# A minibinder for a YlmC/YmxH family sporulation protein

A tyrosine on a strand of the target offers a partner both an aromatic ring to lie against and a hydroxyl for hydrogen bonding. The target is a sporulation protein of the YlmC/YmxH family from Halobacteroidaceae, possibly a single domain of it, and the partner is a minibinder of 66 residues. All structures and outcomes here are computed predictions, plausible but untested by experiment.

Target sequence: MMRTSELETKEVINIDTGQQLGMILDVDINLNNGQIKGLVVPKDHQKVFSFFGKAEETYIPWSDIYKIGEDVILVKLEAEEVTPELTE

Starting binder: SNGEPVNVEGISPAEARRIIAMFERQAAEAERRGDLRGLRLTEATLRALYELHQDIIEADAARRNQ

Backbone model:
């Protein structure tokens, strides 16, 4: 049996870069069906300036989760590359 | 789009090996620096990656052996 509190103990790892993204701040749940929609993690543990007095957060959709391991959650996040002409 | 999870079937063996090699290098670095927490996390990552990519590893071995 897995509890949402167990997710909070795991470290999120971006497998594209090898970077540790930190621990989960929150779990986004679809209230209609009880399924997890995504995870909220800190964007950077280092405090950057913020207009609202809050640390910035990164939302990781469930589709970007590669694997939930025992001690880690592996995600696949795109590198910070700007596609020069992609606008939707 | 869709909300389907990413799975191993969408990743080439070369890409999988590249990711694994990156973390293997990261583990060696952590060990050299005495970074026990980083080493533990990287080893946990490698374990999860090896579990996911067993089919790719077996396919590589079979192709090489034939």
């Amino acid at each position: 049996m897995m509890r949402t509190s167990e997710l909070e103990t795991k470290e999120v790892i971006n497998i594209d870069t090898g970077q540790q993204l930190g621990m989960i701040l929150d779990v986004d749940i679809n209230l209609n069906n009880g399924q997890i929609k995504g995870l909220v993690v800190p964007k950077d543990h280092q405090k950057v300036f913020s207009f609202f007095g809050k640390a910035e957060e990164t939302y990781i959709p469930w589709s970007d989760i590669y694997k939930i391991g025992e001690d880690v959650i592996l995600v696949k996040l795109e590198a910070e590359e700007v596609t020069p002409e992609l606008t939707e | 789009s869709n909300g389907e999870p990413v799975n191993v079937e969408g990743i080439s063996p070369a890409e999988a090996r590249r990711i694994i090699a990156m973390f293997e290098r990261q583990a060696a670095e952590a060990e050299r620096r005495g970074d026990l927490r980083g080493l533990r996390l990287t080893e946990a990552t490698l374990r999860a990656l090896y579990e996911l990519h067993q089919d790719i590893i077996e396919a590589d071995a079979a192709r090489r052996n034939q």

The binder meets the target with an N-terminal loop and two helices. The loop lies by target Trp62 and that tyrosine, Tyr66. Helix 1 covers target Ile13, Ile15, Thr17 and Gly18, while helix 2 crosses Glu11, Val72, Leu74, Tyr66 and Lys67. Each variant is made by mutating the running best, which is initially the starting binder.

Variant 1. The mutation is glutamate 4 to leucine, at a loop position with no lasting target contact. Predicted binding is about the same, and the mutation is set aside. Leu4 only grazes target Ile68, while binder Val6 and Ala44 lose their packing on target Tyr66 and Val72. The added hydrophobic surface apparently finds little to cover.

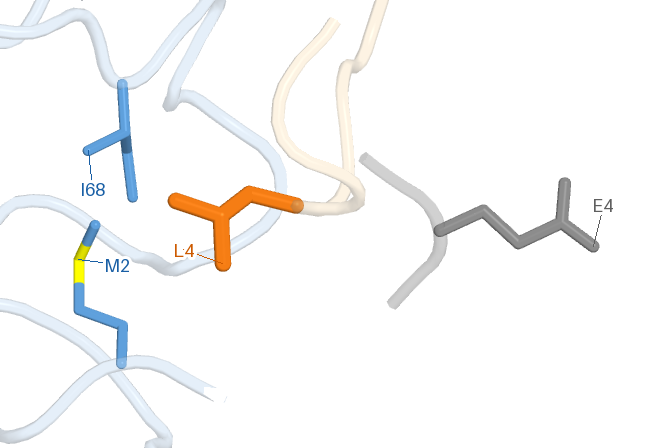
Glutamate 4 to leucine near target Met2 and Ile68, with the old binder overlaid on the new pose, the old side chain gray, the new one orange and target residues blue. In every panel, a dashed line is a polar contact in that particular model; the text follows the consensus of the predictions, so the two can differ.

Variant 2. Threonine 45 to tryptophan replaces a helix 2 residue that rests on target Leu74. Predicted binding is far weaker, and the starting binder is retained. The variant cannot be placed on the target with confidence, so its contacts are unknown. The indole probably needs much more room than the threonine leaves.

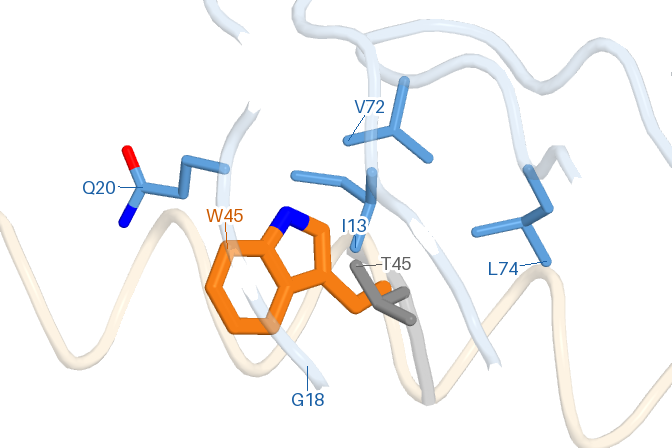
Threonine 45 to tryptophan, with target Ile13, Val72 and Leu74.

Variant 3. Glycine 3 to threonine and valine 6 to tryptophan in the loop accompany leucine 49 to phenylalanine in helix 2. Gly3 has no stable contact, Val6 touches target Tyr66, and Leu49 touches both Tyr66 and Leu74. Predicted affinity hardly moves, and none is kept. Thr3 stays free, Trp6 merely brushes Tyr66, and Phe49 packs on Tyr66 alone, so the extra bulk seems to go unused.

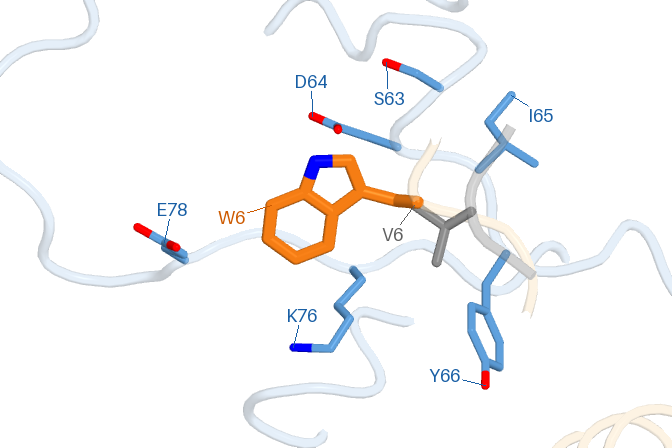
Valine 6 to tryptophan, with target Ser63, Ile65 and Tyr66.

Variant 4. Proline 5 to serine removes a loop ring that lies against target Trp62. The variant is roughly level by the score and is not adopted. Ser5 finds no regular partner, and binder Ala44 leaves target Val72, suggesting that neither lost contact contributes much.

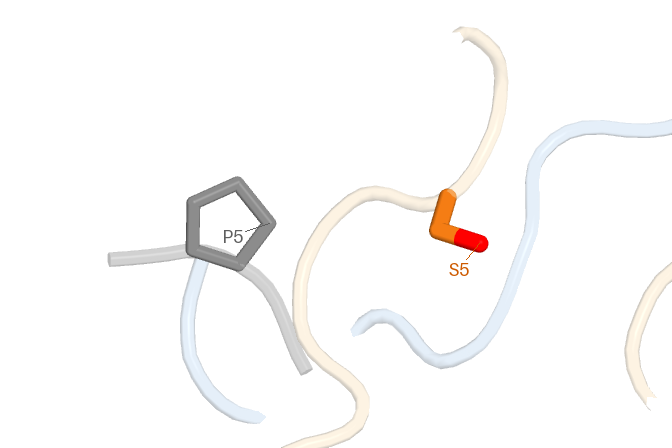
Proline 5 to serine, with the old binder overlaid on the new pose.

Variant 5. Valine 8 to threonine puts a hydroxyl on a loop residue that only skims target Tyr66. Expected affinity is essentially unchanged, so valine stays. Thr8 makes no persistent contact, and there was probably little to lose here.

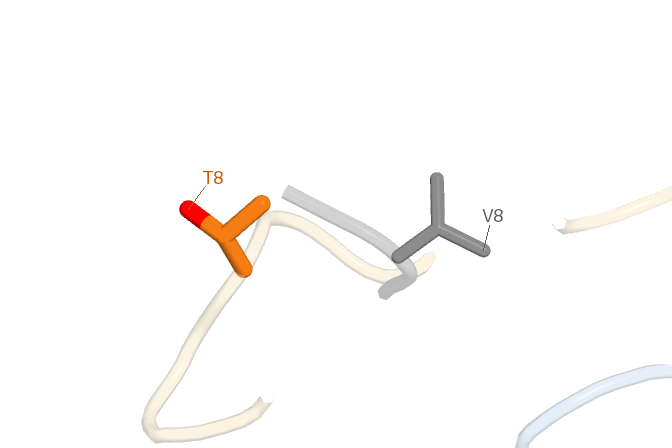
Valine 8 to threonine, with the old binder overlaid on the new pose.

Variant 6. Glutamate 15 to arginine reverses a charge in helix 1, where the glutamate pairs with target Lys76 but sits close to the like-charged Asp16. Predicted binding is similar, and glutamate remains. Arg15 forms salt bridges with target Asp16 and Glu78, while binder Val6 loses its packing on Tyr66. This patch carries both charges, which may let it accept either.

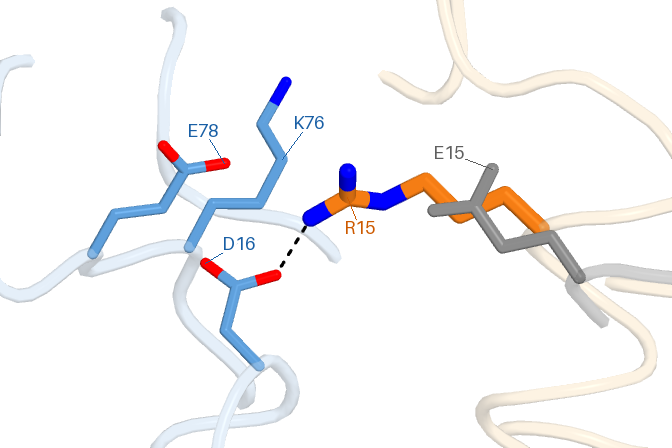
Glutamate 15 to arginine, with target Asp16, Lys76 and Glu78.

Variant 7. Proline 5 to asparagine and valine 6 to isoleucine alter the loop contacts with target Trp62 and Tyr66, while glycine 38 to glutamine alters a helix 2 position just reaching target Gln20. The set makes little difference to predicted affinity and is dropped. Gln38 hydrogen bonds to Gln20, but both new loop residues make only glancing contacts, and binder Ala44 leaves target Val72. Gains and losses may cancel.

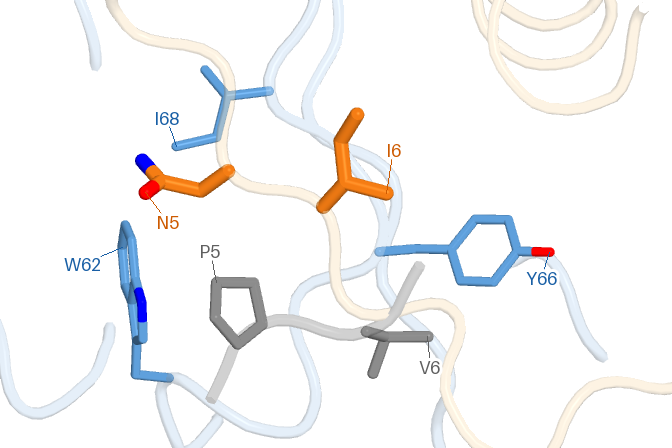
Valine 6 to isoleucine and proline 5 to asparagine near target Trp62, Tyr66 and Ile68, with the old binder overlaid on the new pose.

Variant 8. Leucine 52 to phenylalanine enlarges a helix 2 residue lying on target Tyr66 and Lys67. Predicted binding is stronger, and this becomes the running best. Phe52 keeps both partners, its flat ring plausibly fitting the tyrosine and the lysine's hydrocarbon stem better. Elsewhere, binder Asn7 gains packing and a backbone hydrogen bond with Tyr66, and Leu41 reaches target Ile13. Binder Ala44, Thr45 and Ala48 lose contacts, so a resettling of the interface may also contribute.

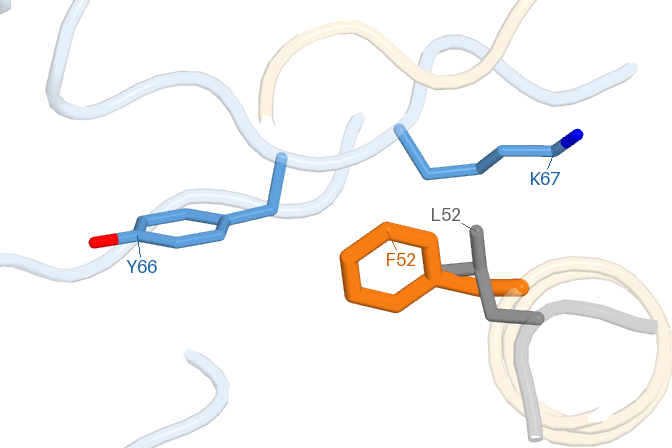
Leucine 52 to phenylalanine, with target Tyr66 and Lys67.

Variant 9. Phenylalanine 23 to tyrosine adds a hydroxyl to the helix 1 ring covering target Ile13, Ile15 and Gly18. Predicted affinity decreases, and phenylalanine stays. Tyr23 touches Gly18 and hydrogen bonds to its backbone but loses both isoleucines. The binder also loses contacts with target Lys76 and the backbone bond to Tyr66. Satisfying the hydroxyl probably draws the ring off its nonpolar seat.

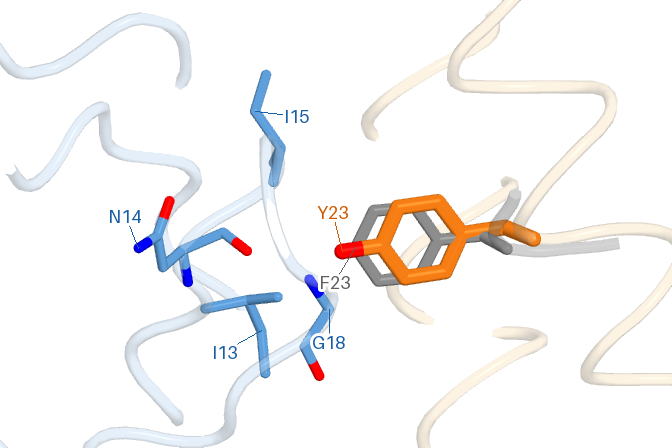
Phenylalanine 23 to tyrosine, with target Ile13, Ile15 and Gly18.

Variant 10. Glutamine 26 to lysine changes a helix 1 residue that now only grazes target Gly18. The two designs are comparable by the score, and the running best stands. Lys26 settles against Gly18, while binder Asn7 loses its backbone bond to target Tyr66. The new charge finds no salt bridge, which may limit its value.

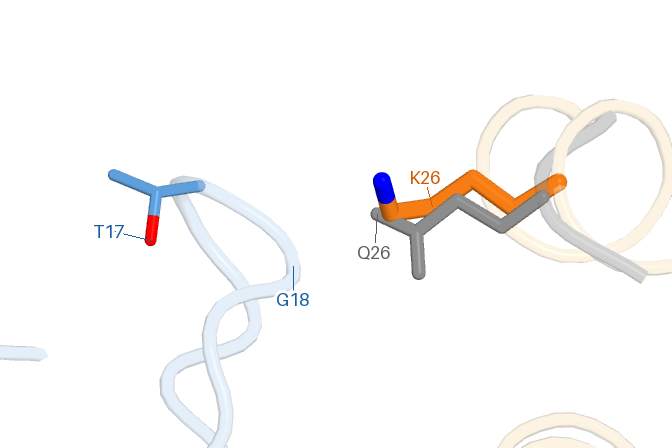
Glutamine 26 to lysine, with target Thr17 and Gly18.

Variant 11. Phenylalanine 23 to leucine exchanges the ring over target Ile13, Ile15 and Gly18 for a smaller hydrophobic group. This is expected to reduce affinity and is not kept. Leu23 scarcely reaches Gly18, and binder Asn7 and Leu41 lose their hold on target Tyr66 and Ile13. New hydrogen bonds from binder Gly38 and Thr42 to target Gln20 do not compensate. Hydrophobicity without the ring's reach appears insufficient.

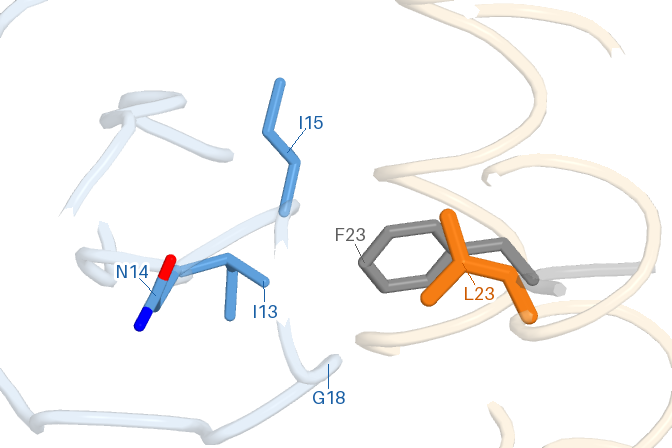
Phenylalanine 23 to leucine, with target Ile13, Ile15 and Gly18.

Variant 12. Serine 1 to tyrosine, glutamine 26 to aspartate and leucine 49 to isoleucine come together. Ser1 is free in the loop, Gln26 skims target Gly18, and Leu49 rests on target Leu74. The variant is inferior by the score and is discarded. Tyr1 gains target Trp62 and Ile49 keeps Leu74, but Asp26 has no stable contact and the backbone bond to target Tyr66 disappears. The contacts do not single out a responsible mutation.

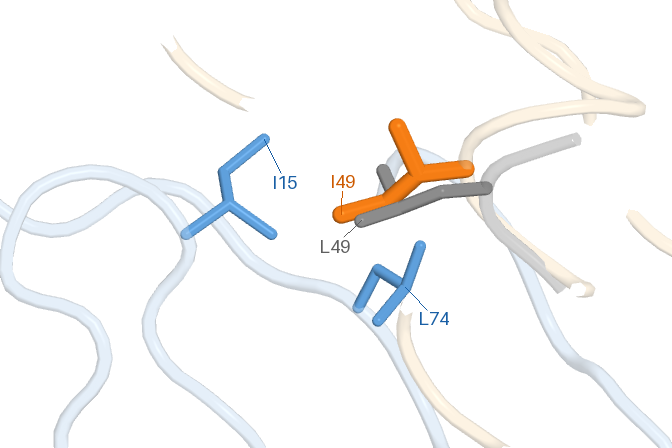
Leucine 49 to isoleucine, with target Ile15 and Leu74.

Variant 13. Phenylalanine 23 to serine joins leucine 41 to tyrosine and phenylalanine 52 to valine. Phe23 covers target Ile13, Ile15 and Gly18; in helix 2, Leu41 meets target Glu11, Ile13 and Gln20, and Phe52 meets Tyr66 and Lys67. Predicted binding is weaker, leaving the running best in place. Ser23 disengages, Tyr41 keeps only Glu11, and Val52 keeps only Lys67, which loses its salt bridge to binder Asp55. Removing both phenyl rings is a likely cause, though no mutation is isolated.

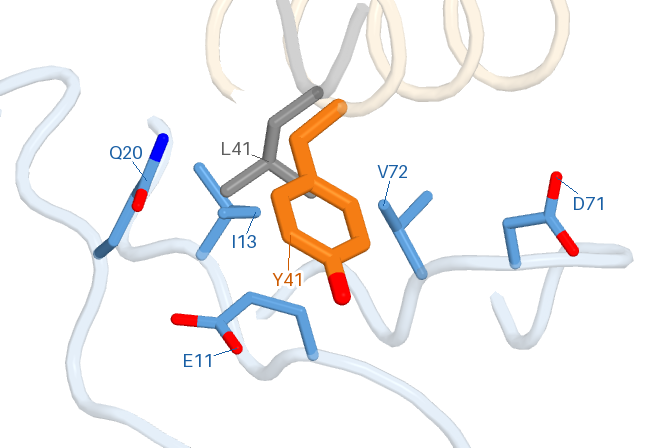
Leucine 41 to tyrosine, with target Glu11, Ile13 and Gln20.

Variant 14. The mutations are valine 6 to leucine, asparagine 7 to glutamate and phenylalanine 23 to glycine. In the loop, Val6 brushes target Tyr66 and Lys67, and Asn7 hydrogen bonds to the backbone of target Ser63 and Tyr66; Phe23 covers the isoleucine patch. Predicted affinity decreases sharply, and the set is rejected. No reliable bound arrangement emerges. Glycine removes the ring and tends to destabilize helices, although the loop mutations may share the blame.

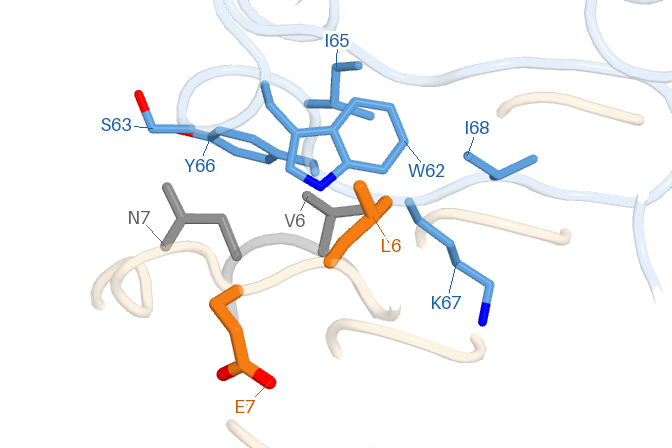
Valine 6 to leucine and asparagine 7 to glutamate, with target Ser63, Tyr66 and Lys67.

Variant 15. Asparagine 7 to isoleucine is combined with alanine 44 to tryptophan and phenylalanine 52 to alanine. Asn7 engages target Ser63 and Tyr66, Ala44 in helix 2 lightly touches target Asp71 and Val72, and Phe52 lies on Tyr66 and Lys67. The combination is expected to reduce affinity and is left behind. Ile7 holds Tyr66 but not Ser63, Trp44 packs on Asp71 and Val72, and Ala52 loses Lys67, as does binder Asp55. These losses may outweigh the new packing.

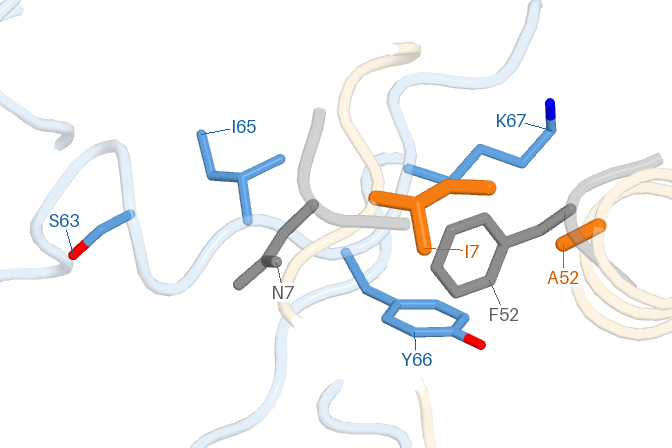
Asparagine 7 to isoleucine and phenylalanine 52 to alanine, with target Ser63, Tyr66 and Lys67.

Variant 16. Isoleucine 19 to lysine places a charge where helix 1 touches target Ile15. Predicted binding stays much the same, so isoleucine is retained. Lys19 still lies on Ile15 and adds a salt bridge to target Asp16, but binder Ile11 loses target Tyr66 and Lys76. The lysine's long stem seems able to stand in for a hydrophobic residue.

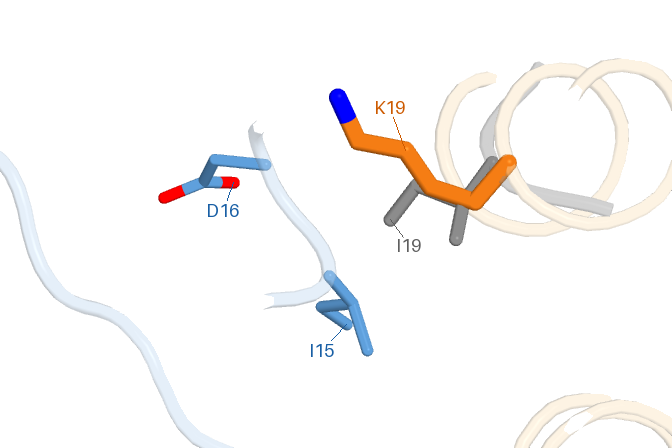
Isoleucine 19 to lysine, with target Ile15 and Asp16.

Variant 17. Glutamate 4 to tyrosine in the loop, arginine 18 to serine in helix 1 and aspartate 60 to glutamate in helix 2 all replace residues without lasting target contacts. Predicted affinity increases, and all three enter the running best. Tyr4 makes a backbone hydrogen bond with target Ile68, and binder Asn2 gains one to target Lys67, while Ser18 and Glu60 remain free. Better pairing of the loop with the target strand is a plausible reason. Backbone bonds do not require tyrosine, however, and no single mutation can be credited.

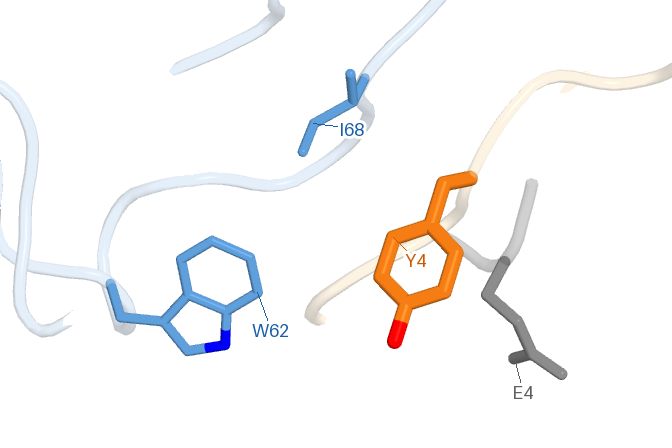
Glutamate 4 to tyrosine, with target Trp62 and Ile68.

Variant 18. Phenylalanine 23 to leucine is tried in the new running best, where the ring still covers target Ile13, Ile15 and Gly18. Predicted binding is weaker, and phenylalanine is kept. Leu23 again only grazes Gly18. This time no other contacts change, which strengthens the inference that the lost isoleucine packing itself matters.

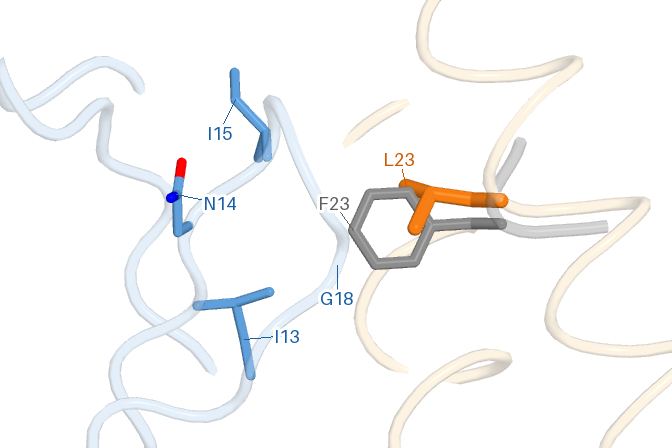
Phenylalanine 23 to leucine, with target Ile13, Asn14, Ile15 and Gly18.

The best design overall is variant 17, whose predicted binding is far stronger than that of the starting binder. It carries leucine 52 to phenylalanine, glutamate 4 to tyrosine, arginine 18 to serine and aspartate 60 to glutamate.

Final binder: SNGYPVNVEGISPAEARSIIAMFERQAAEAERRGDLRGLRLTEATLRALYEFHQDIIEAEAARRNQ

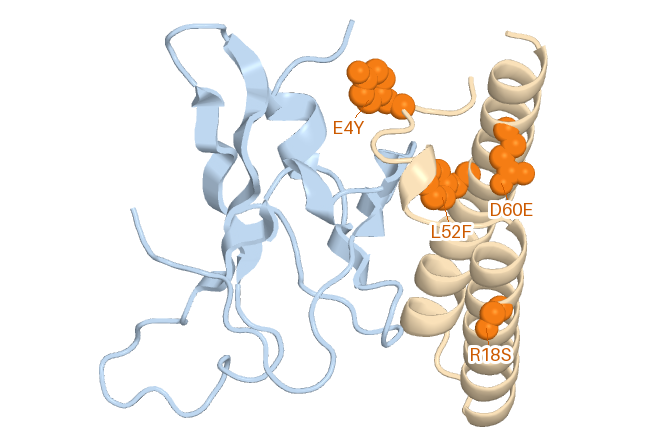
The final complex, with the target pale blue, the binder pale orange and side chains that differ from the start as orange spheres.

The predictions favor a binder that presents two phenyl rings to this target. One, at position 23, covers target Ile13, Ile15 and Gly18, where neither tyrosine nor leucine serves as well. The other, at position 52, lies on target Tyr66 and Lys67 and outperforms leucine. Binder Leu41, Thr45, Ala48 and Leu49 cover target Ile13 and Leu74 with small or medium side chains. Salt bridges flank this packing, from binder Glu51 and Asp55 to target Lys67 and from binder Arg47 to target Asp71.

The favored loop runs along the target strand, with binder Tyr4 and Val6 bonding backbone to backbone with Ile68 and Tyr66, and Asn7 reaching target Ser63. Binder positions 5, 8, 15, 19 and 26 tolerate the single mutations tried, and new salt bridges to target Asp16 bring no clear predicted gain. The predictions argue against a side chain as bulky as tryptophan at position 45, against trading the packing of Phe23 for a hydrogen bond, and against shrinking either phenylalanine.